# Mutations in a minibinder against the UPF0235 protein BegalDRAFT_0095

The target is the UPF0235 protein BegalDRAFT_0095 from Gammaproteobacteria.

Target sequence: MTFYRWDGADLILSVHVQPRASQTNIVGVHQDRLKIRTTATPVDGQANAELIKLLAKTFGVAKSHITLLQGDTSREKRFKIQSPRQLPPFIEKNE

Starting binder sequence: SDENEELEDELQDIYYPAIWAIAGYIVREAERNGASPEELAEITLLAFLMRMAMADIADEMIERLLAQQ

This is the structural model for those sequences.
């Protein structure tokens, strides 16, 4: 029951999007997903771009290392984070 | 623009590791100086928040510089 798993050095992250918020930020872990609120709507490419920007900062990698795997227009999204160099406190290292 | 996005990516590849190194140094020094498990957890969270704030500032500065071109 975890919102992430490791695929080699890459991190696979399951996200639940709360749209039309006043800010784009991580809210917390809810059930088996990382809850992120965003200023955009989930059907808009702008929402995906905002999420990628936030995740890049969170994991210390450039935006090009973040890939949207699933949920292009859905509130339930899955991302791949290529070889993250820094982890937020709520994610354990792969070892 | 697409060109600005690529330049932004290249610059982030430079300053994100630098910001990360500063935050990591703080945590490592606290551990080296005998921080308790509770103190280390607190310092780790604060270092993460500091890292996020520094990244926000750096991103904003870069975006403004690129927009002036």
């Amino acid at each position: 029951m975890t919102f992430y798993r490791w695929d080699g050095a890459d991190l696979i992250l399951s996200v639940h999007v709360q749209p039309r918020a006043s800010q784009t930020n991580i809210v917390g872990v809810h059930q088996d997903r990382l809850k992120i609120r965003t200023t955009a709507t989930p059907v808009d490419g702008q929402a995906n771009a905002e999420l990628i920007k936030l995740l890049a900062k969170t994991f210390g990698v450039a935006k090009s290392h973040i890939t949207l795997l699933q949920g292009d227009t859905s509130r339930e999204k899955r991302f791949k984070i290529q070889s993250p160099r820094q982890l937020p406190p709520f994610i354990e290292k792969n070892e | 623009s697409d060109e600005n996005e690529e330049l932004e990516d290249e610059l982030q590849d430079i300053y994100y590791p630098a910001i990360w190194a500063i935050a990591g140094y703080i945590v490592r020094e606290a551990e080296r100086n005998g921080a308790s498990p509770e103190e280390l957890a607190e310092i780790t969270l604060l270092a993460f928040l500091m890292r996020m704030a520094m990244a926000d500032i750096a991103d904003e500065m870069i975006e403004r510089l690129l927009a002036q071109q």

All structures and binding outcomes described here are computed predictions rather than measurements.

## Step 1: R51Y

The mutation R51Y, in the binder's second helix, makes predicted binding stronger. The arginine hydrogen-bonds to the backbone of target T58 and rests against target Q86. The tyrosine instead hydrogen-bonds to the backbone of target K57 and to Q86, and lies against both. A rigid ring with a polar tip probably fits here better than a flexible, charged chain. Elsewhere, binder D13 gains a salt bridge to target R85. This variant becomes the parent, the design on which further mutations are made.

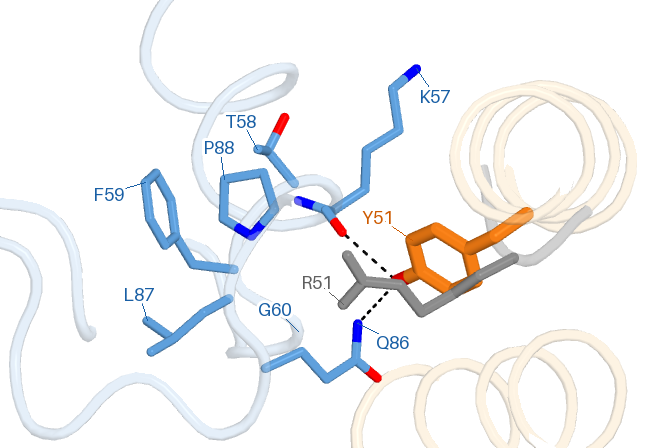
R51Y, with the old side chain in gray, the new one in orange and target residues including K57, T58 and Q86 in blue. Throughout, dashed lines are the polar contacts of just the one model drawn; the text follows the consensus of the predictions, so the two can differ.

## Step 2: E8D and A55E

With E8D and A55E together, predicted binding is much weaker, and the parent is kept. In the parent, binder E8 forms a salt bridge with target K63, and binder A55 sits against target K57. The variant cannot be placed reliably on the target, so its contacts are unknown. Aspartate may be too short to reach K63, or glutamate may crowd a space suited to alanine, but the two effects cannot be separated.

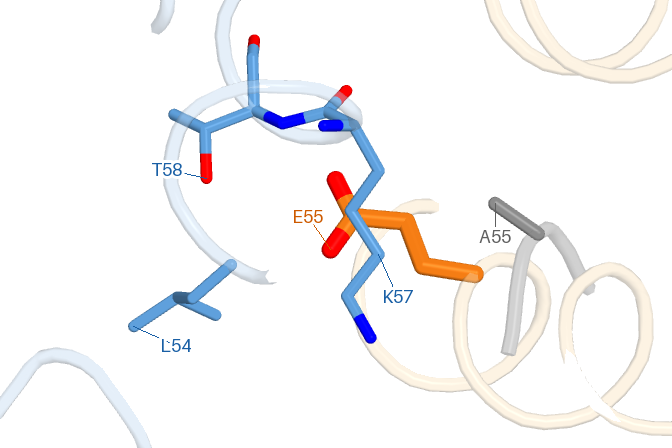
A55E beside target L54, K57 and T58, with the variant laid onto the parent's pose.

## Step 3: D9N and F48Q

Combining D9N with F48Q also leaves predicted binding far weaker. The parent's D9 touches target A62, while its F48 lies against target T58, P88 and P89. No dependable arrangement emerges for the variant. Replacing an aromatic ring with a polar amide beside the prolines is plausibly costly, although the lost charge at binder position 9 may contribute. Neither mutation is carried forward.

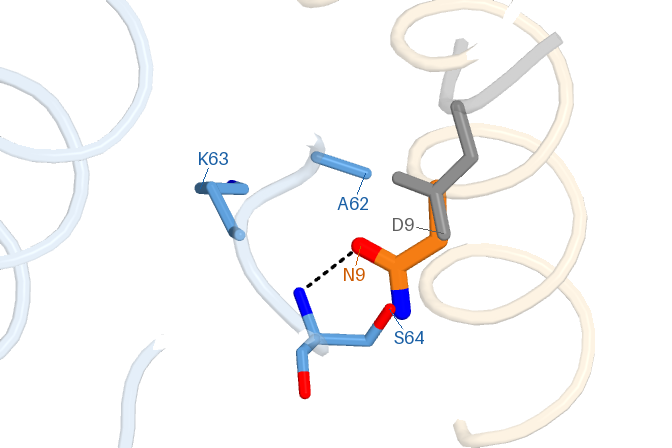
D9N near target A62, K63 and S64.

## Step 4: Y16D and M52T

The pair Y16D and M52T weakens predicted binding sharply and is discarded. In the parent, binder Y16 contacts target K57 and G60, and binder M52 contacts target K57 and T58, so both helices meet the same lysine. The variant's position on the target is uncertain. Its shorter, more polar side chains probably remove packing around K57, though neither mutation can be blamed individually.

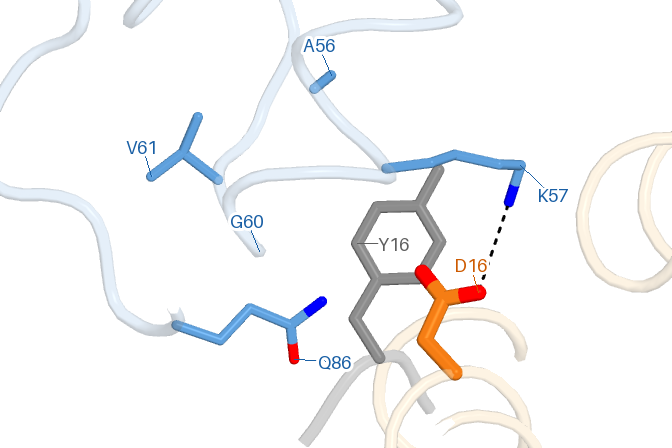
Y16D with target residues including K57, G60 and V61.

## Step 5: F48W

Predicted binding is essentially unchanged by F48W. The tryptophan keeps the phenylalanine's contacts with target P88 and P89, giving up target T58 and reaching F90 instead. On the first helix, binder Y16 gains contact with target A56 and V61, while binder W20 loses target L87. The prolines seem to accept either aromatic ring, with no net benefit from the larger one. The parent retains F48.

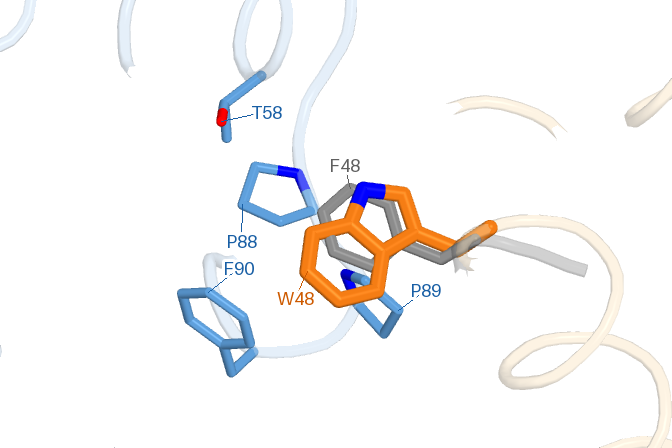
F48W beside target T58, P88, P89 and F90.

## Step 6: L45V

L45V, in the second helix, makes no appreciable difference to predicted binding. The leucine only grazes target P89, and the shorter valine has no persistent contact with the target. Binder position 45 appears to lie at the rim of the interface, where there is little to lose. The parent stays as it is.

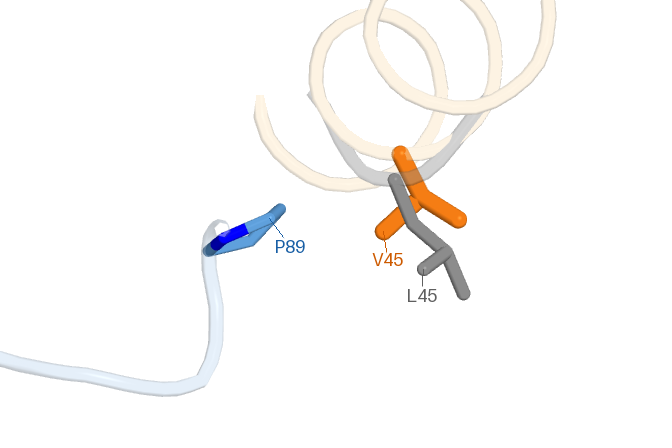
L45V near target P89.

## Step 7: Q12F

Predicted binding becomes stronger with Q12F, in the first helix. The glutamine only brushes target A62 and K63, whereas the phenylalanine settles against target V61 and A62. The ring probably covers this nonpolar stretch of loop more effectively than an amide can.

Other contacts change too. Binder D59 gains salt bridges to target K53 and K57, while binder D9, D13 and Y16 lose their respective contacts with target A62, R85 and G60. The new parent carries Q12F and R51Y.

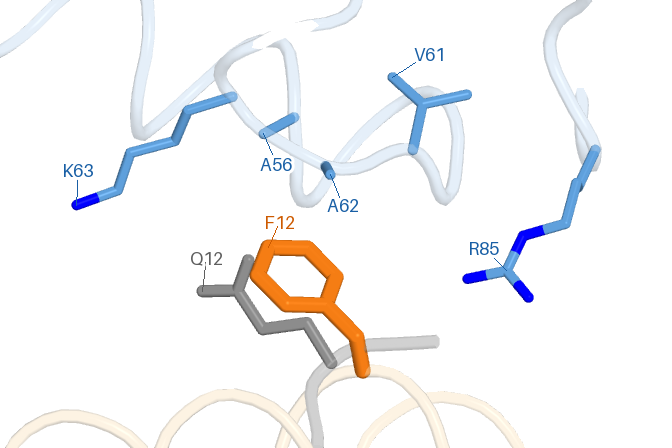
Q12F with target residues including V61, A62 and K63.

## Step 8: F48L

F48L gives weaker predicted binding and is not kept. The phenylalanine's contacts with target T58, P88 and P89 give way to a leucine contact with target F90, and the binder shifts. Binder W20 now meets target L87 and P88, binder T44 meets target P89, and the salt bridge from binder D59 to target K53 disappears. Since tryptophan is tolerated here, the prolines probably favor a broad aromatic face over an aliphatic side chain.

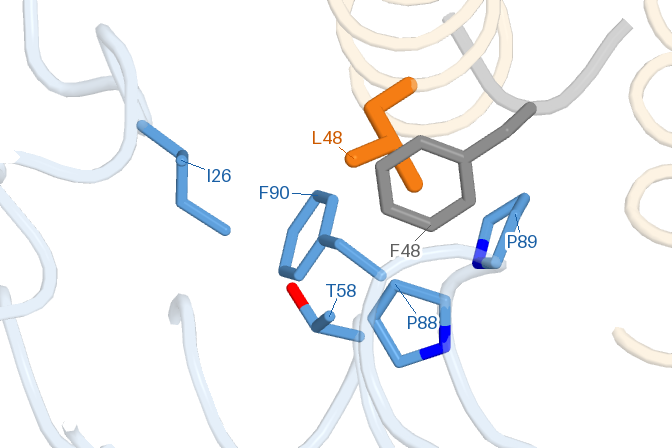
F48L among target I26, T58, P88, P89 and F90.

## Step 9: A18P and W20M

Together, A18P and W20M make predicted binding much stronger. At binder position 20, tryptophan rests on target Q86, whereas methionine lies against target G60 and R85. Binder D13 recovers its salt bridge to R85, binder D9 hydrogen-bonds to target S64, and binder F48 exchanges target T58 for L87. The hydrogen bond from binder Y51 to target Q86 is lost, as is the salt bridge from binder D59 to target K53.

Neither alanine nor proline at binder position 18 has a lasting target contact. Removing the bulky tryptophan may let the first helix seat better, or proline, which tends to bend helices, may reshape it. The gain belongs to the pair, and both mutations pass into the parent.

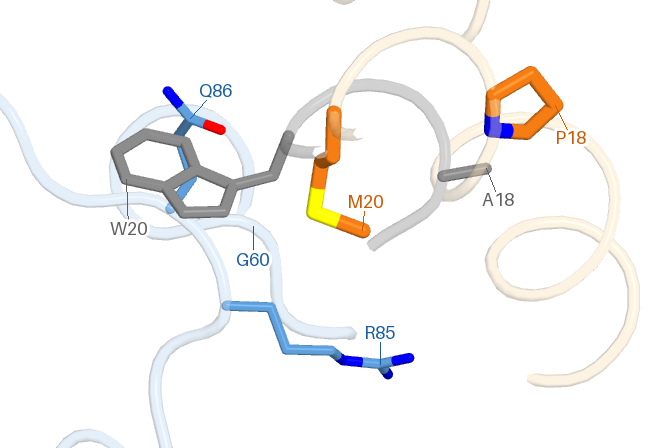
W20M and A18P with target G60, R85 and Q86, the old binder laid onto the new pose.

## Step 10: D9Y and F12L

Predicted binding is far weaker when D9Y accompanies F12L. In the parent, binder D9 touches target A62 and hydrogen-bonds to S64, and binder F12 covers target G60, V61 and A62. Both mutations thus alter residues facing the same loop, and the variant has no trustworthy placement. Added bulk at position 9, the missing ring at position 12, or both could be responsible. The parent is retained.

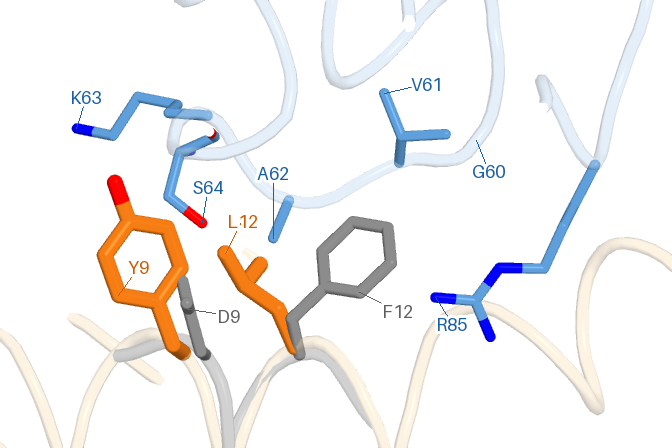
F12L and D9Y beside target G60 to S64 and R85, with the variant laid onto the parent's pose.

## Step 11: L45M

With L45M, predicted binding stays about level. Methionine makes fuller contact with target P89 than the leucine's glancing touch, and the other contacts are unaltered. As neither valine nor methionine changes the outcome, binder position 45 appears tolerant but contributes little. The parent keeps its leucine.

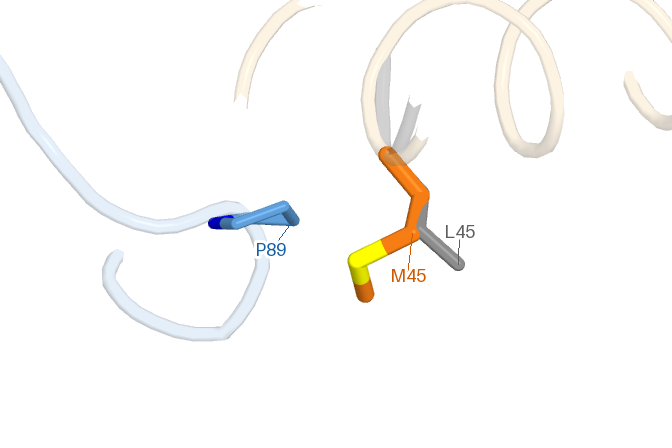
L45M beside target P89.

## Step 12: M20N

M20N leaves predicted binding much as it is, and is not adopted. Where methionine lies against target G60 and R85, asparagine hydrogen-bonds to the G60 backbone and to target Q86, while touching R85 and Q86. Binder Y51 also gains a hydrogen bond to the G60 backbone. However, binder D13 loses its salt bridge to R85, and binder D56 its packing against target K57.

These gains and losses may cancel. The similar outcomes of two quite different side chains suggest that the gain in step 9 does not require methionine specifically.

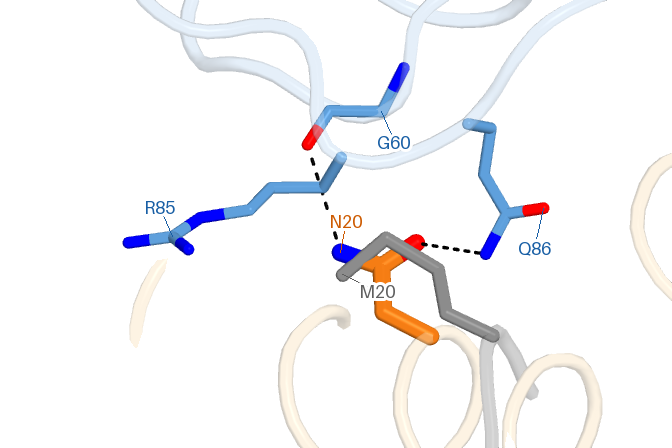
M20N with target G60, R85 and Q86.

## Step 13: E5W

E5W, near the start of the first helix, weakens predicted binding and is dropped. The glutamate has no stable target contact, and the tryptophan merely skims target K63. Around target K57, binder Y51 gains packing while binder D56 loses it. These contacts do not clearly explain the result, although a large nonpolar ring left mostly exposed may be unfavorable.

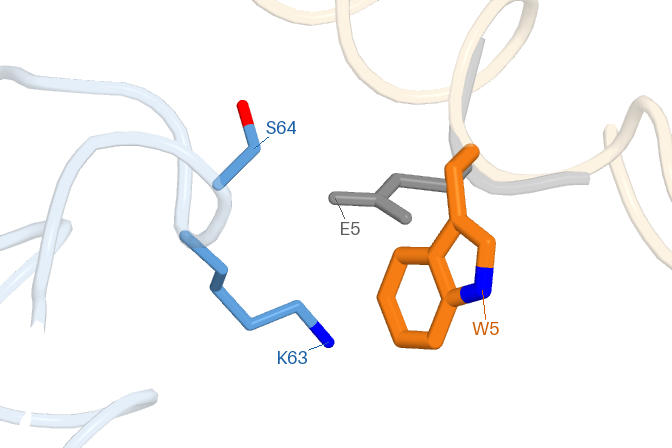
E5W near target K63 and S64.

## Step 14: D59G

Predicted binding is much weaker after D59G, so the parent stands. Binder D59 makes only marginal contact with target K57 in this parent, and glycine has no steady contact, a difference too small to explain the outcome. Glycine's flexibility may destabilize the second helix. The mutation also removes a negative charge near target K53 and K57, which pair with this aspartate in step 7.

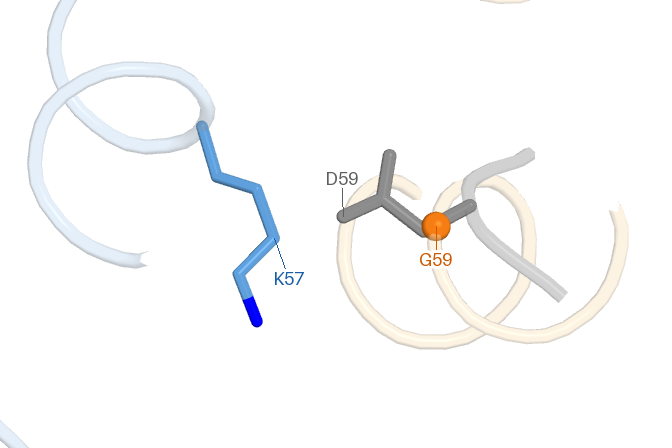
D59G near target K57.

## Step 15: F12L

On its own, F12L makes predicted binding far weaker. The phenylalanine spans target G60, V61 and A62, but leucine scarcely reaches A62. New contacts from binder Y16 to target G60 and from binder F48 to target T58 do not compensate. Hydrophobicity alone seems insufficient without the ring's reach and flat surface. This mutation could account for much of the loss in step 10, though the effect of D9Y remains unknown. The parent keeps F12.

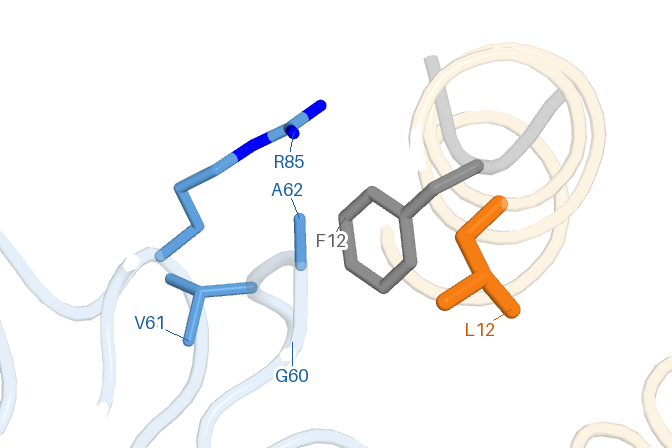
F12L beside target G60, V61, A62 and R85.

## Step 16: F12E

Much weaker predicted binding also follows F12E, which is not carried forward. The glutamate hydrogen-bonds to the backbone of target K63 but abandons the ring's packing across target G60, V61 and A62. Gains elsewhere, including a salt bridge from binder D59 to target K57, fail to offset this. Phenylalanine outperforms glutamine, leucine and glutamate here, probably because it alone covers this part of the loop.

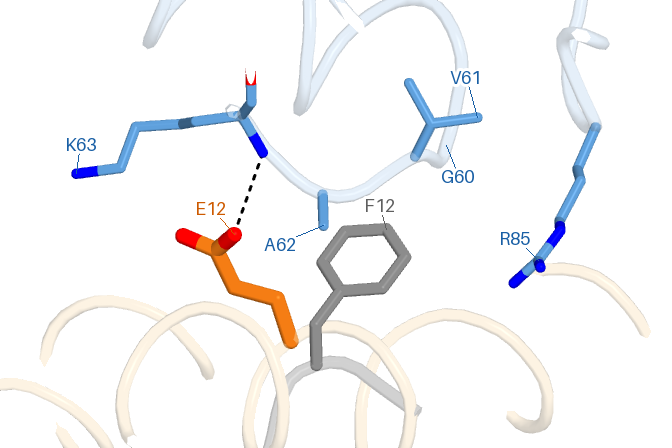
F12E with target G60 to K63 and R85.

## The final design: Q12F, A18P, W20M and R51Y

The best design overall is the parent established in step 9. Its predicted binding is much stronger than that of the starting design, and its interface is modelled with confidence.

Final binder sequence: SDENEELEDELFDIYYPPIMAIAGYIVREAERNGASPEELAEITLLAFLMYMAMADIADEMIERLLAQQ

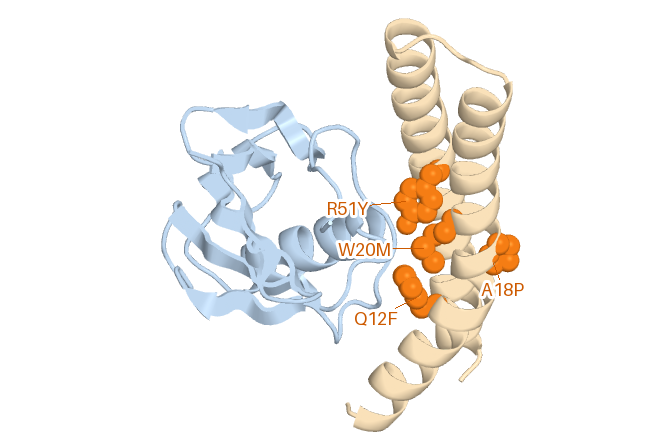
The final complex, with the target in pale blue, the binder in pale orange and the side chains that differ from the start as orange spheres.

## What this target wants from a binder

The predictions favor aromatic side chains at binder positions 12, 48 and 51. Phenylalanine at 12 covers the target loop from G60 to A62. Phenylalanine or tryptophan at 48 lies against target P88 and P89. Tyrosine at 51 hydrogen-bonds to the backbone of target K57 while resting on target Q86. At binder position 20, methionine and asparagine serve about equally, both in the presence of binder P18, and position 45 accepts leucine, valine or methionine.

Around these positions, the favored design matches the target's positive charges with acidic residues: binder E8, D13, D56 and E63 pair with target K63, R85, K57 and K53, respectively. Binder M52 and A55 provide nonpolar packing against K57, and binder D9 hydrogen-bonds to target S64. No step isolates the contribution of any of these supporting residues.

The predictions disfavor leucine at binder position 12 or 48, glutamate at 12, tryptophan at 5 and glycine at 59. They also disfavor E8D with A55E, D9N with F48Q, and Y16D with M52T, each judged only as a pair. Overall, they favor a binder that lays aromatic rings on the target's loops and keeps acidic side chains near its lysines and R85.